The target is the minor tail protein.

Target sequence: MDAFTAICEVINAIPDFFREKRLVRNEVRQGWSDETVVLSQAEIAVKVARALLHRLGDRGYQVVWLPPVNEDEFGTRTVQVPLSFQPWADGEVRLNEHGTGVVIAHVPSRLPIRDAPQLAAALLAAHRATRTKPV

Starting minibinder sequence: SPEIEAELRKKVDKVQAAFLLLRHLVKEGKDPSAVRAEMDKLQDEALDFVKNEPDYYKGAKAFFDEYNKEADEYIEAAKKR

Folding the sequences together gives this model.
Amino acid sequence: MDAFTAICEVINAIPDFFREKRLVRNEVRQGWSDETVVLSQAEIAVKVARALLHRLGDRGYQVVWLPPVNEDEFGTRTVQVPLSFQPWADGEVRLNEHGTGVVIAHVPSRLPIRDAPQLAAALLAAHRATRTKPV
Amino acid sequence: SPEIEAELRKKVDKVQAAFLLLRHLVKEGKDPSAVRAEMDKLQDEALDFVKNEPDYYKGAKAFFDEYNKEADEYIEAAKKR
Repeated sequence: MDAFTAICEVINAIPDFFREKRLVRNEVRQGWSDETVVLSQAEIAVKVARALLHRLGDRGYQVVWLPPVNEDEFGTRTVQVPLSFQPWADGEVRLNEHGTGVVIAHVPSRLPIRDAPQLAAALLAAHRATRTKPV
Repeated sequence: SPEIEAELRKKVDKVQAAFLLLRHLVKEGKDPSAVRAEMDKLQDEALDFVKNEPDYYKGAKAFFDEYNKEADEYIEAAKKR
């Protein structure tokens, strides 16, 4: 299933897309009541974002923030890979000179699972950098 | 220990800076010998700092061994040009 279809299915599955039940204060009765309210555009945006973040995983997608691609003082493009077991030094994803390959340095082959997202995100960031540098 | 980790990071950063300079000198066809020796000196300083911390010492040593291998490969490749 492609990403477009997965996103469409998640959004289409949101019940009562334009509405929400809320507990509202009844000033006359000094209590709370359930009311159905029509959502604003901003409230719908929050509802959609929550659905995507919680349900895309069921369709094999994960939203990740891509770390910055840095250029060192000698022109090498790199992405730092924080490691939970080694707070005194980062691993590194380093682009080669032509942007056709990467080197993974200082990341052990036995990686704690909690560090796997940072490595994956670094590889994706490096790949994106090769797609956005036209000349 | 957060305090040991912070200080070890500073010492490791110095080794990394020396390695980056070494790689630059080799790329420019300049003699890297002084920087290669400085890498060894900085590594010895970091390892001495953690000499009584077995887990930190082992991790830093392995980290530096990778730098040393890469540095020596850069130097050897430049000799074959």

All structures and binding effects described here are computed predictions, and none has been measured.

If we introduce L21->A into the binder, what we see is essentially steady predicted binding. The leucine, in helix 1, only grazes target F74, and the alanine does likewise. The extra carbons of leucine therefore seem to contribute little here. The starting design remains the parent sequence, meaning the best design so far, on which the next variant is built.

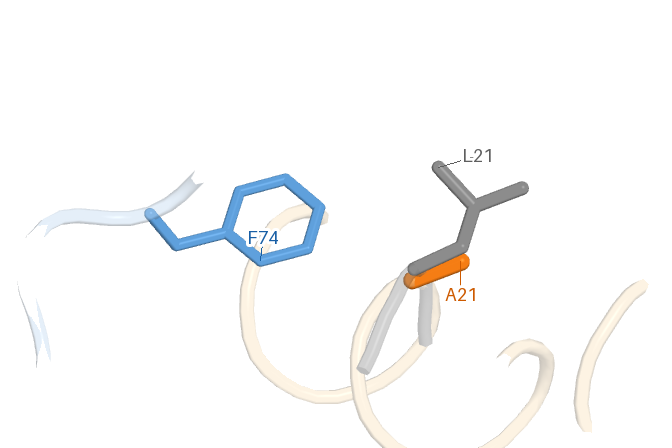
Close-up of L21->A beside target F74, with the old side chain in gray, the new one in orange and the target residue in blue. The close-ups each come from a single predicted structure, whose polar contacts are dashed; the text counts only contacts that most of the models share.

What H24->V produces is much weaker predicted binding. Binder H24, in helix 1, rests against target F74, whereas the valine variant cannot be placed reliably on the target. A short, branched side chain may be a poor substitute for a flat ring next to an aromatic partner. We keep the histidine.

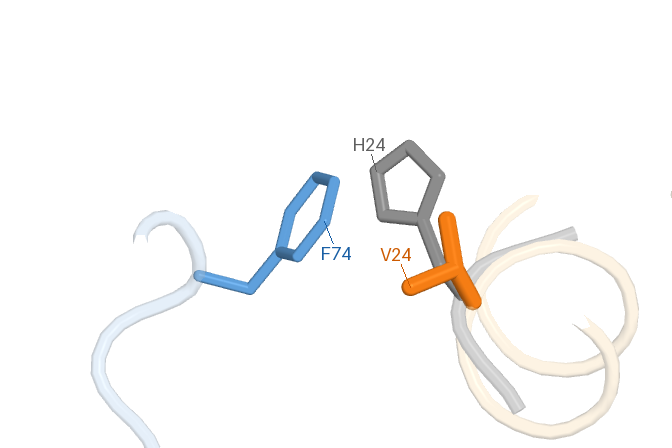
The H24->V mutation, shown with target F74.

The modelled interaction between the target and the F63->Y variant is about unchanged. In helix 3, either ring lies against target W88, A89 and H106. Tyrosine adds a hydrogen bond to the backbone of target D90, while binder E66 loses one to target H106. The gain and loss may offset each other, and F63 stays.

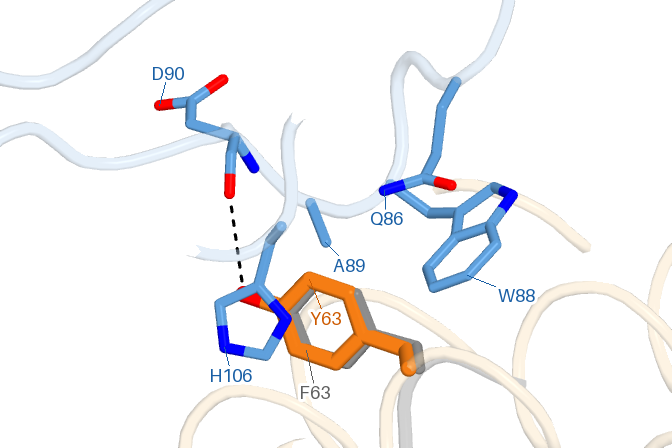
F63->Y among target Q86, W88, A89, D90 and H106.

The binder bearing R9->A is predicted to stick to the target less well than the parent sequence. From helix 1, R9 hydrogen-bonds to the backbone of target P87, leans on W88 and forms a salt bridge with D90 in the same loop. Alanine has neither the reach nor the charge for this, which probably explains why the variant has no dependable binding position. We set it aside.

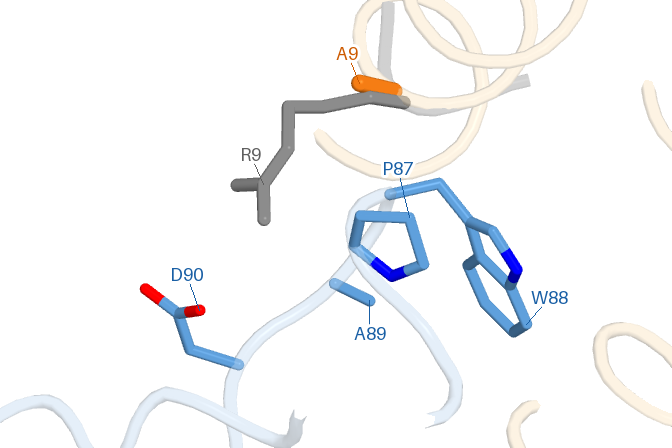
R9->A beside target P87, W88, A89 and D90.

E5->F versus the parent sequence: far weaker, by prediction. Binder E5 sits early in helix 1, against target P87, and with phenylalanine the arrangement of the complex becomes uncertain. A bulky, uncharged ring may be unsuitable here, although there are no reliable new contacts to show why. The mutation is dropped.

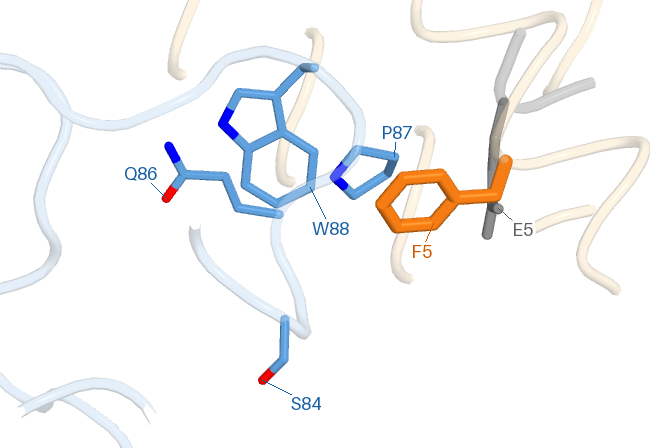
E5->F with target S84, Q86, P87 and W88.

I'd call R9->F a heavy loser for predicted binding. One might expect phenylalanine to pair well with target W88, but no trustworthy complex emerges. The ring cannot reproduce arginine's hydrogen bond to target P87 or its salt bridge with target D90, so bulk alone appears insufficient. R9 is retained.

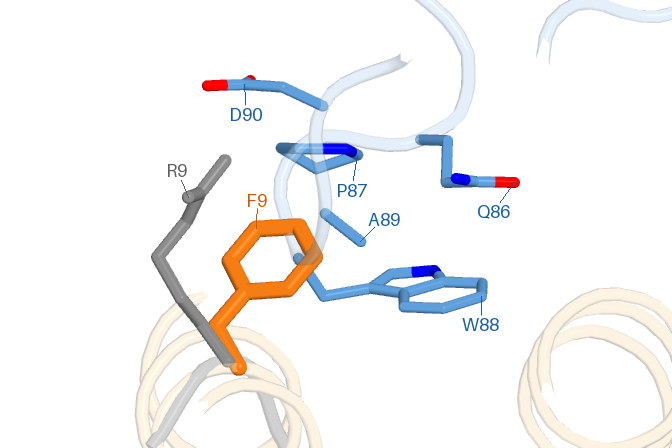
R9->F laid onto the earlier design's pose, with target Q86, P87, W88, A89 and D90.

If we introduce L8->E, we see much looser binding in the prediction. Binder L8, in helix 1, provides a hydrophobic surface for target W88, and the glutamate variant finds no convincing fit. Pressing a carboxylate against that ring would likely cost it favorable contact with water for little return. We keep L8.

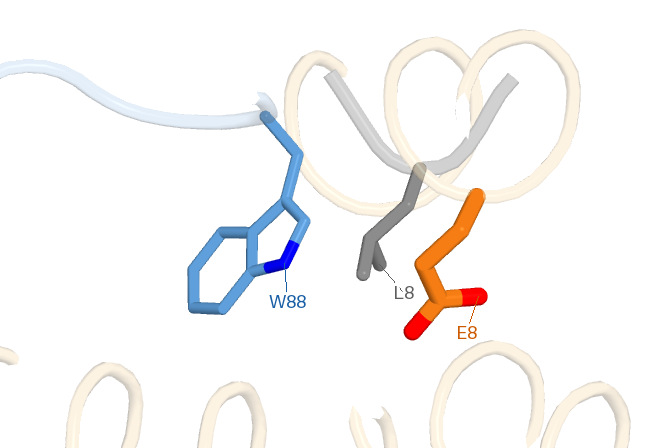
The L8->E mutation next to target W88.

What H24->L produces is far weaker computed binding. The histidine's contact with target F74 again gives way to an uncertain complex. Leucine is longer than valine and usually a reasonable neighbor for phenylalanine, so this position seems to need more than hydrophobicity. The parent sequence is unchanged.

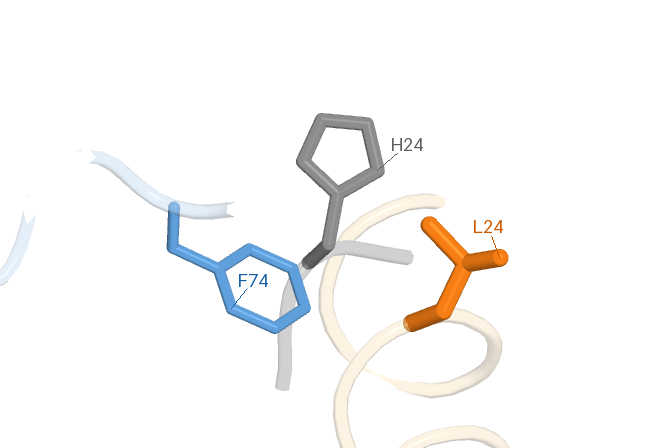
The H24->L mutation next to target F74.

The predicted interaction with the target benefits from E5->D. Aspartate keeps the negative charge on a side chain one carbon shorter, and it rests against target P87 as glutamate does. Elsewhere, binder Q16 gains a hydrogen bond to target E92, and binder E66 loses one to target H106. The shorter residue may let the binder settle differently, but the local contact does not explain the gain. This variant becomes the parent sequence.

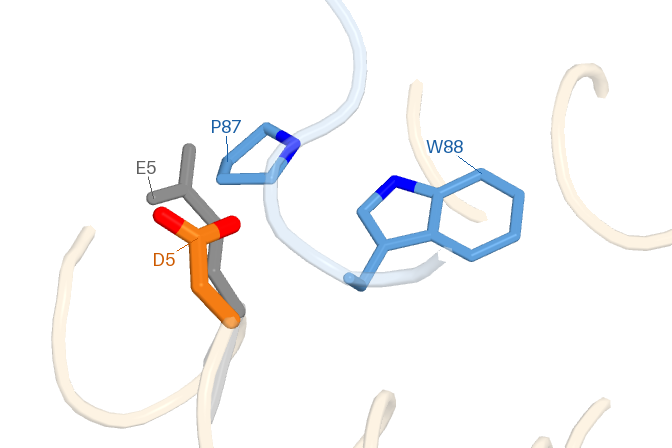
E5->D beside target P87 and W88.

The binder bearing R9->I is expected to hold the target less well than the new parent sequence. Isoleucine preserves contact with target W88 but gives up the hydrogen bond to P87 and the salt bridge with D90. Binder E66 regains its bond to target H106, while binder Q16 loses its bond to target E92. Together with alanine and phenylalanine, this suggests that arginine's charged, hydrogen-bonding tip matters, and R9 stays.

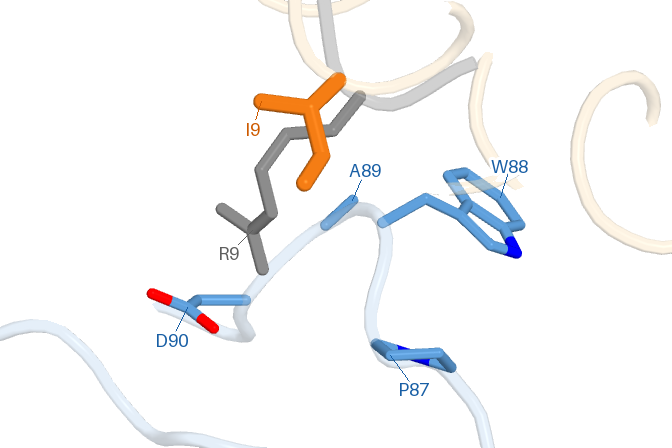
R9->I with target P87, W88, A89 and D90.

A60->I versus the parent sequence: weaker in the model. The alanine, in helix 3, only brushes target W88, while isoleucine presses against it. Binder F63 also gains contact with target Q86, but the hydrogen bond from binder Q16 to target E92 disappears. The added bulk may shift the binder unfavorably, a reminder that more contact need not mean a better fit. We keep A60.

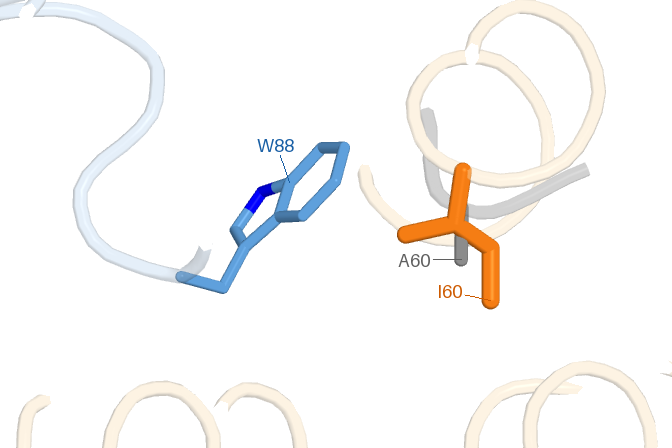
The A60->I mutation beside target W88.

I'd call H24->M a loser for predicted binding. Flexible methionine still lies against target F74, although binder R23 loses its packing contact with target T76. Simply reaching F74 is apparently not enough to replace histidine, and the mutation is not carried forward.

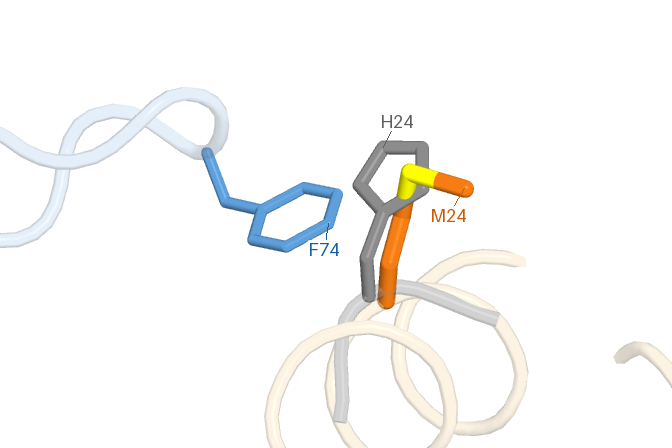
H24->M, shown with target F74.

If we introduce H24->S, the computed binding loosens. Serine also contacts target F74, while binder E66 gains a hydrogen bond to target H106 and binder Q16 loses its own to target E92. A small polar residue thus falls short, as valine, leucine and methionine do. Histidine's flat, polar ring may be what suits this site, and we retain it.

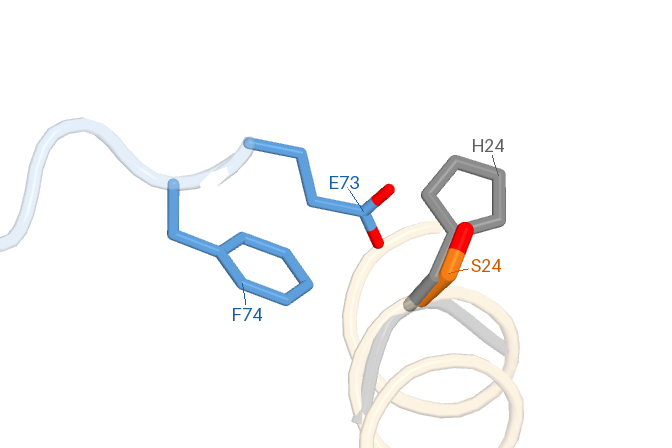
H24->S with the old binder laid onto the new pose, alongside target E73 and F74.

What Y67->M produces is tighter predicted binding. In helix 3, methionine takes over tyrosine's contact with target H106. The other changes lie in helix 1, where binder R23 gives up its salt bridge with target D72 and its hydrogen bond to target T76, and comes to rest against target R94. Binder Q16 also loses its bond to target E92. A slimmer, more flexible side chain might allow better seating, but these contacts do not readily account for the improvement. M67 joins D5 in the parent sequence.

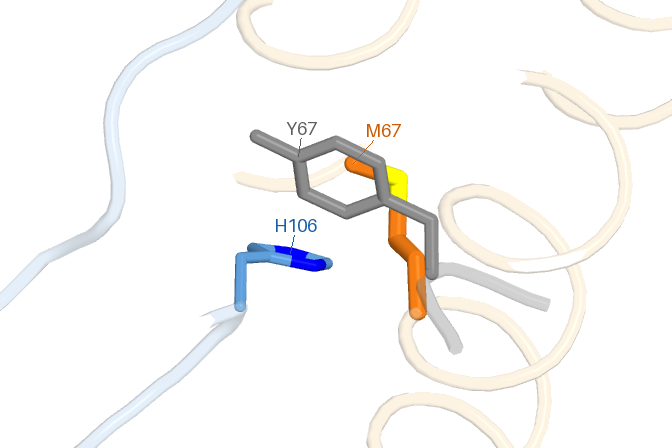
The Y67->M mutation beside target H106.

The modelled interaction between the target and the R23->D variant suffers greatly. Binder R23 lies against target R94 despite their shared positive charge, so an acidic replacement looks attractive on paper. Yet the variant has no reliable placement. Aspartate may be too short to preserve the packing, and it could be repelled by target D72, the arginine's earlier partner. We keep R23.

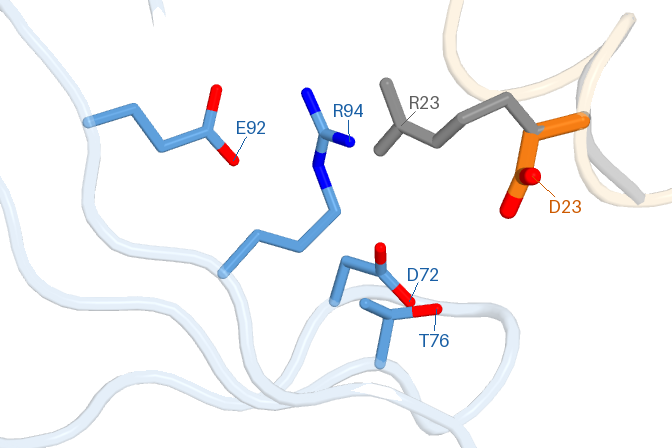
R23->D laid onto the earlier design's pose, with target D72, T76, E92 and R94.

The binder bearing L20->R is predicted to stick to the target better than the parent sequence. Leucine, in helix 1, lies against target D72 and F74. Arginine keeps those contacts and also reaches target E73, forming a salt bridge. Its hydrocarbon stem probably stands in for leucine while its positive tip complements this acidic patch. R20 is carried forward with D5 and M67.

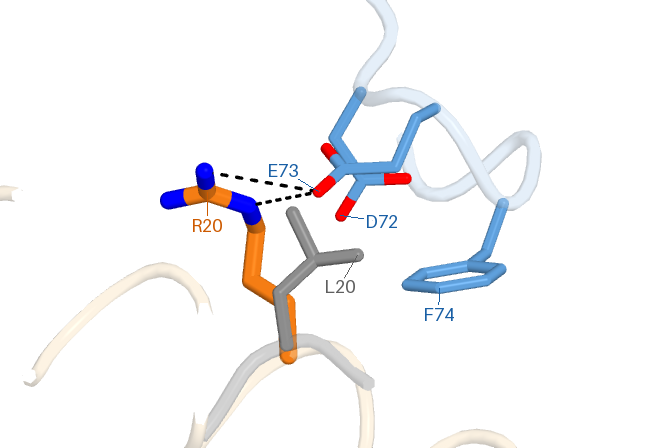
L20->R beside target D72, E73 and F74.

M67->S versus the parent sequence: about equivalent in predicted binding. In this parent, the methionine only skims target H106. Serine hydrogen-bonds to that histidine, and the backbone of binder F63 gains a bond to it as well. Such bonds may do little more than replace bonds to water, and M67 stays.

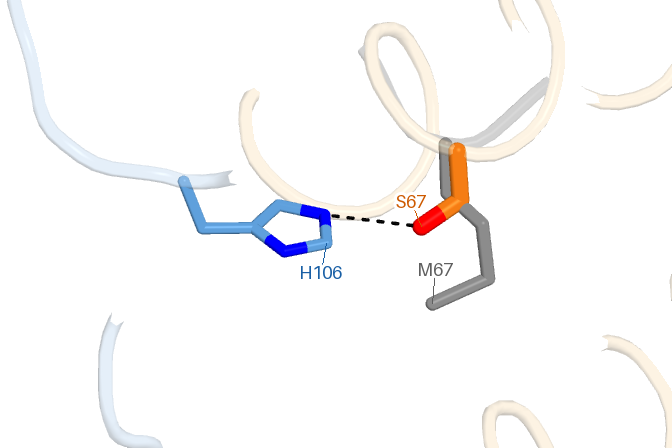
The M67->S mutation next to target H106.

The best design overall combines E5->D, L20->R and Y67->M. It is predicted to bind far better than the starting design, and its interface is modelled with confidence.

Final sequence: SPEIDAELRKKVDKVQAAFRLLRHLVKEGKDPSAVRAEMDKLQDEALDFVKNEPDYYKGAKAFFDEMNKEADEYIEAAKKR

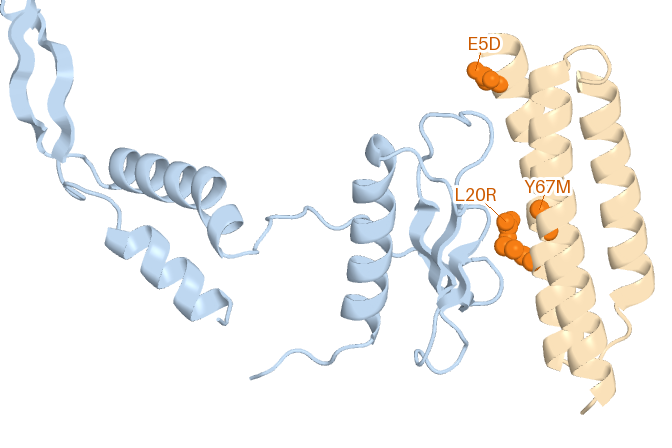
The whole final complex, with the target in pale blue, the binder in pale orange and the side chains that differ from the start as orange spheres.

Taken together, the predictions favor a binder that surrounds target W88 with hydrophobic and aromatic side chains, here L8 and V12 from helix 1 and Y56 and F63 from helix 3. Tyrosine serves about as well at binder position 63. Along the same target loop, they favor a short acidic residue at binder position 5, against P87, and arginine at position 9, which engages P87, W88 and D90 together.

Around target F74, the preferred binder residues are histidine at position 24 and arginine at position 20, the latter also pairing with target E73. Binder L21 contacts F74 in the final complex, although alanine is tolerated there in the starting design. Arginine is favored over aspartate at binder position 23, even beside target R94. Binder K27 and E70 form salt bridges with target E97 and R94, respectively, and binder E66 hydrogen-bonds to the backbone of target H106, but no variant tests these directly. At binder position 67, methionine is preferred to tyrosine, and serine does about as well as methionine.

The predictions argue against giving the binder a bulky aromatic ring at position 5, a negative charge at position 8 or 23, or a large branched side chain at position 60. They also disfavor trading R9 or H24 for a simple hydrophobic residue, even though each faces an aromatic ring on the target.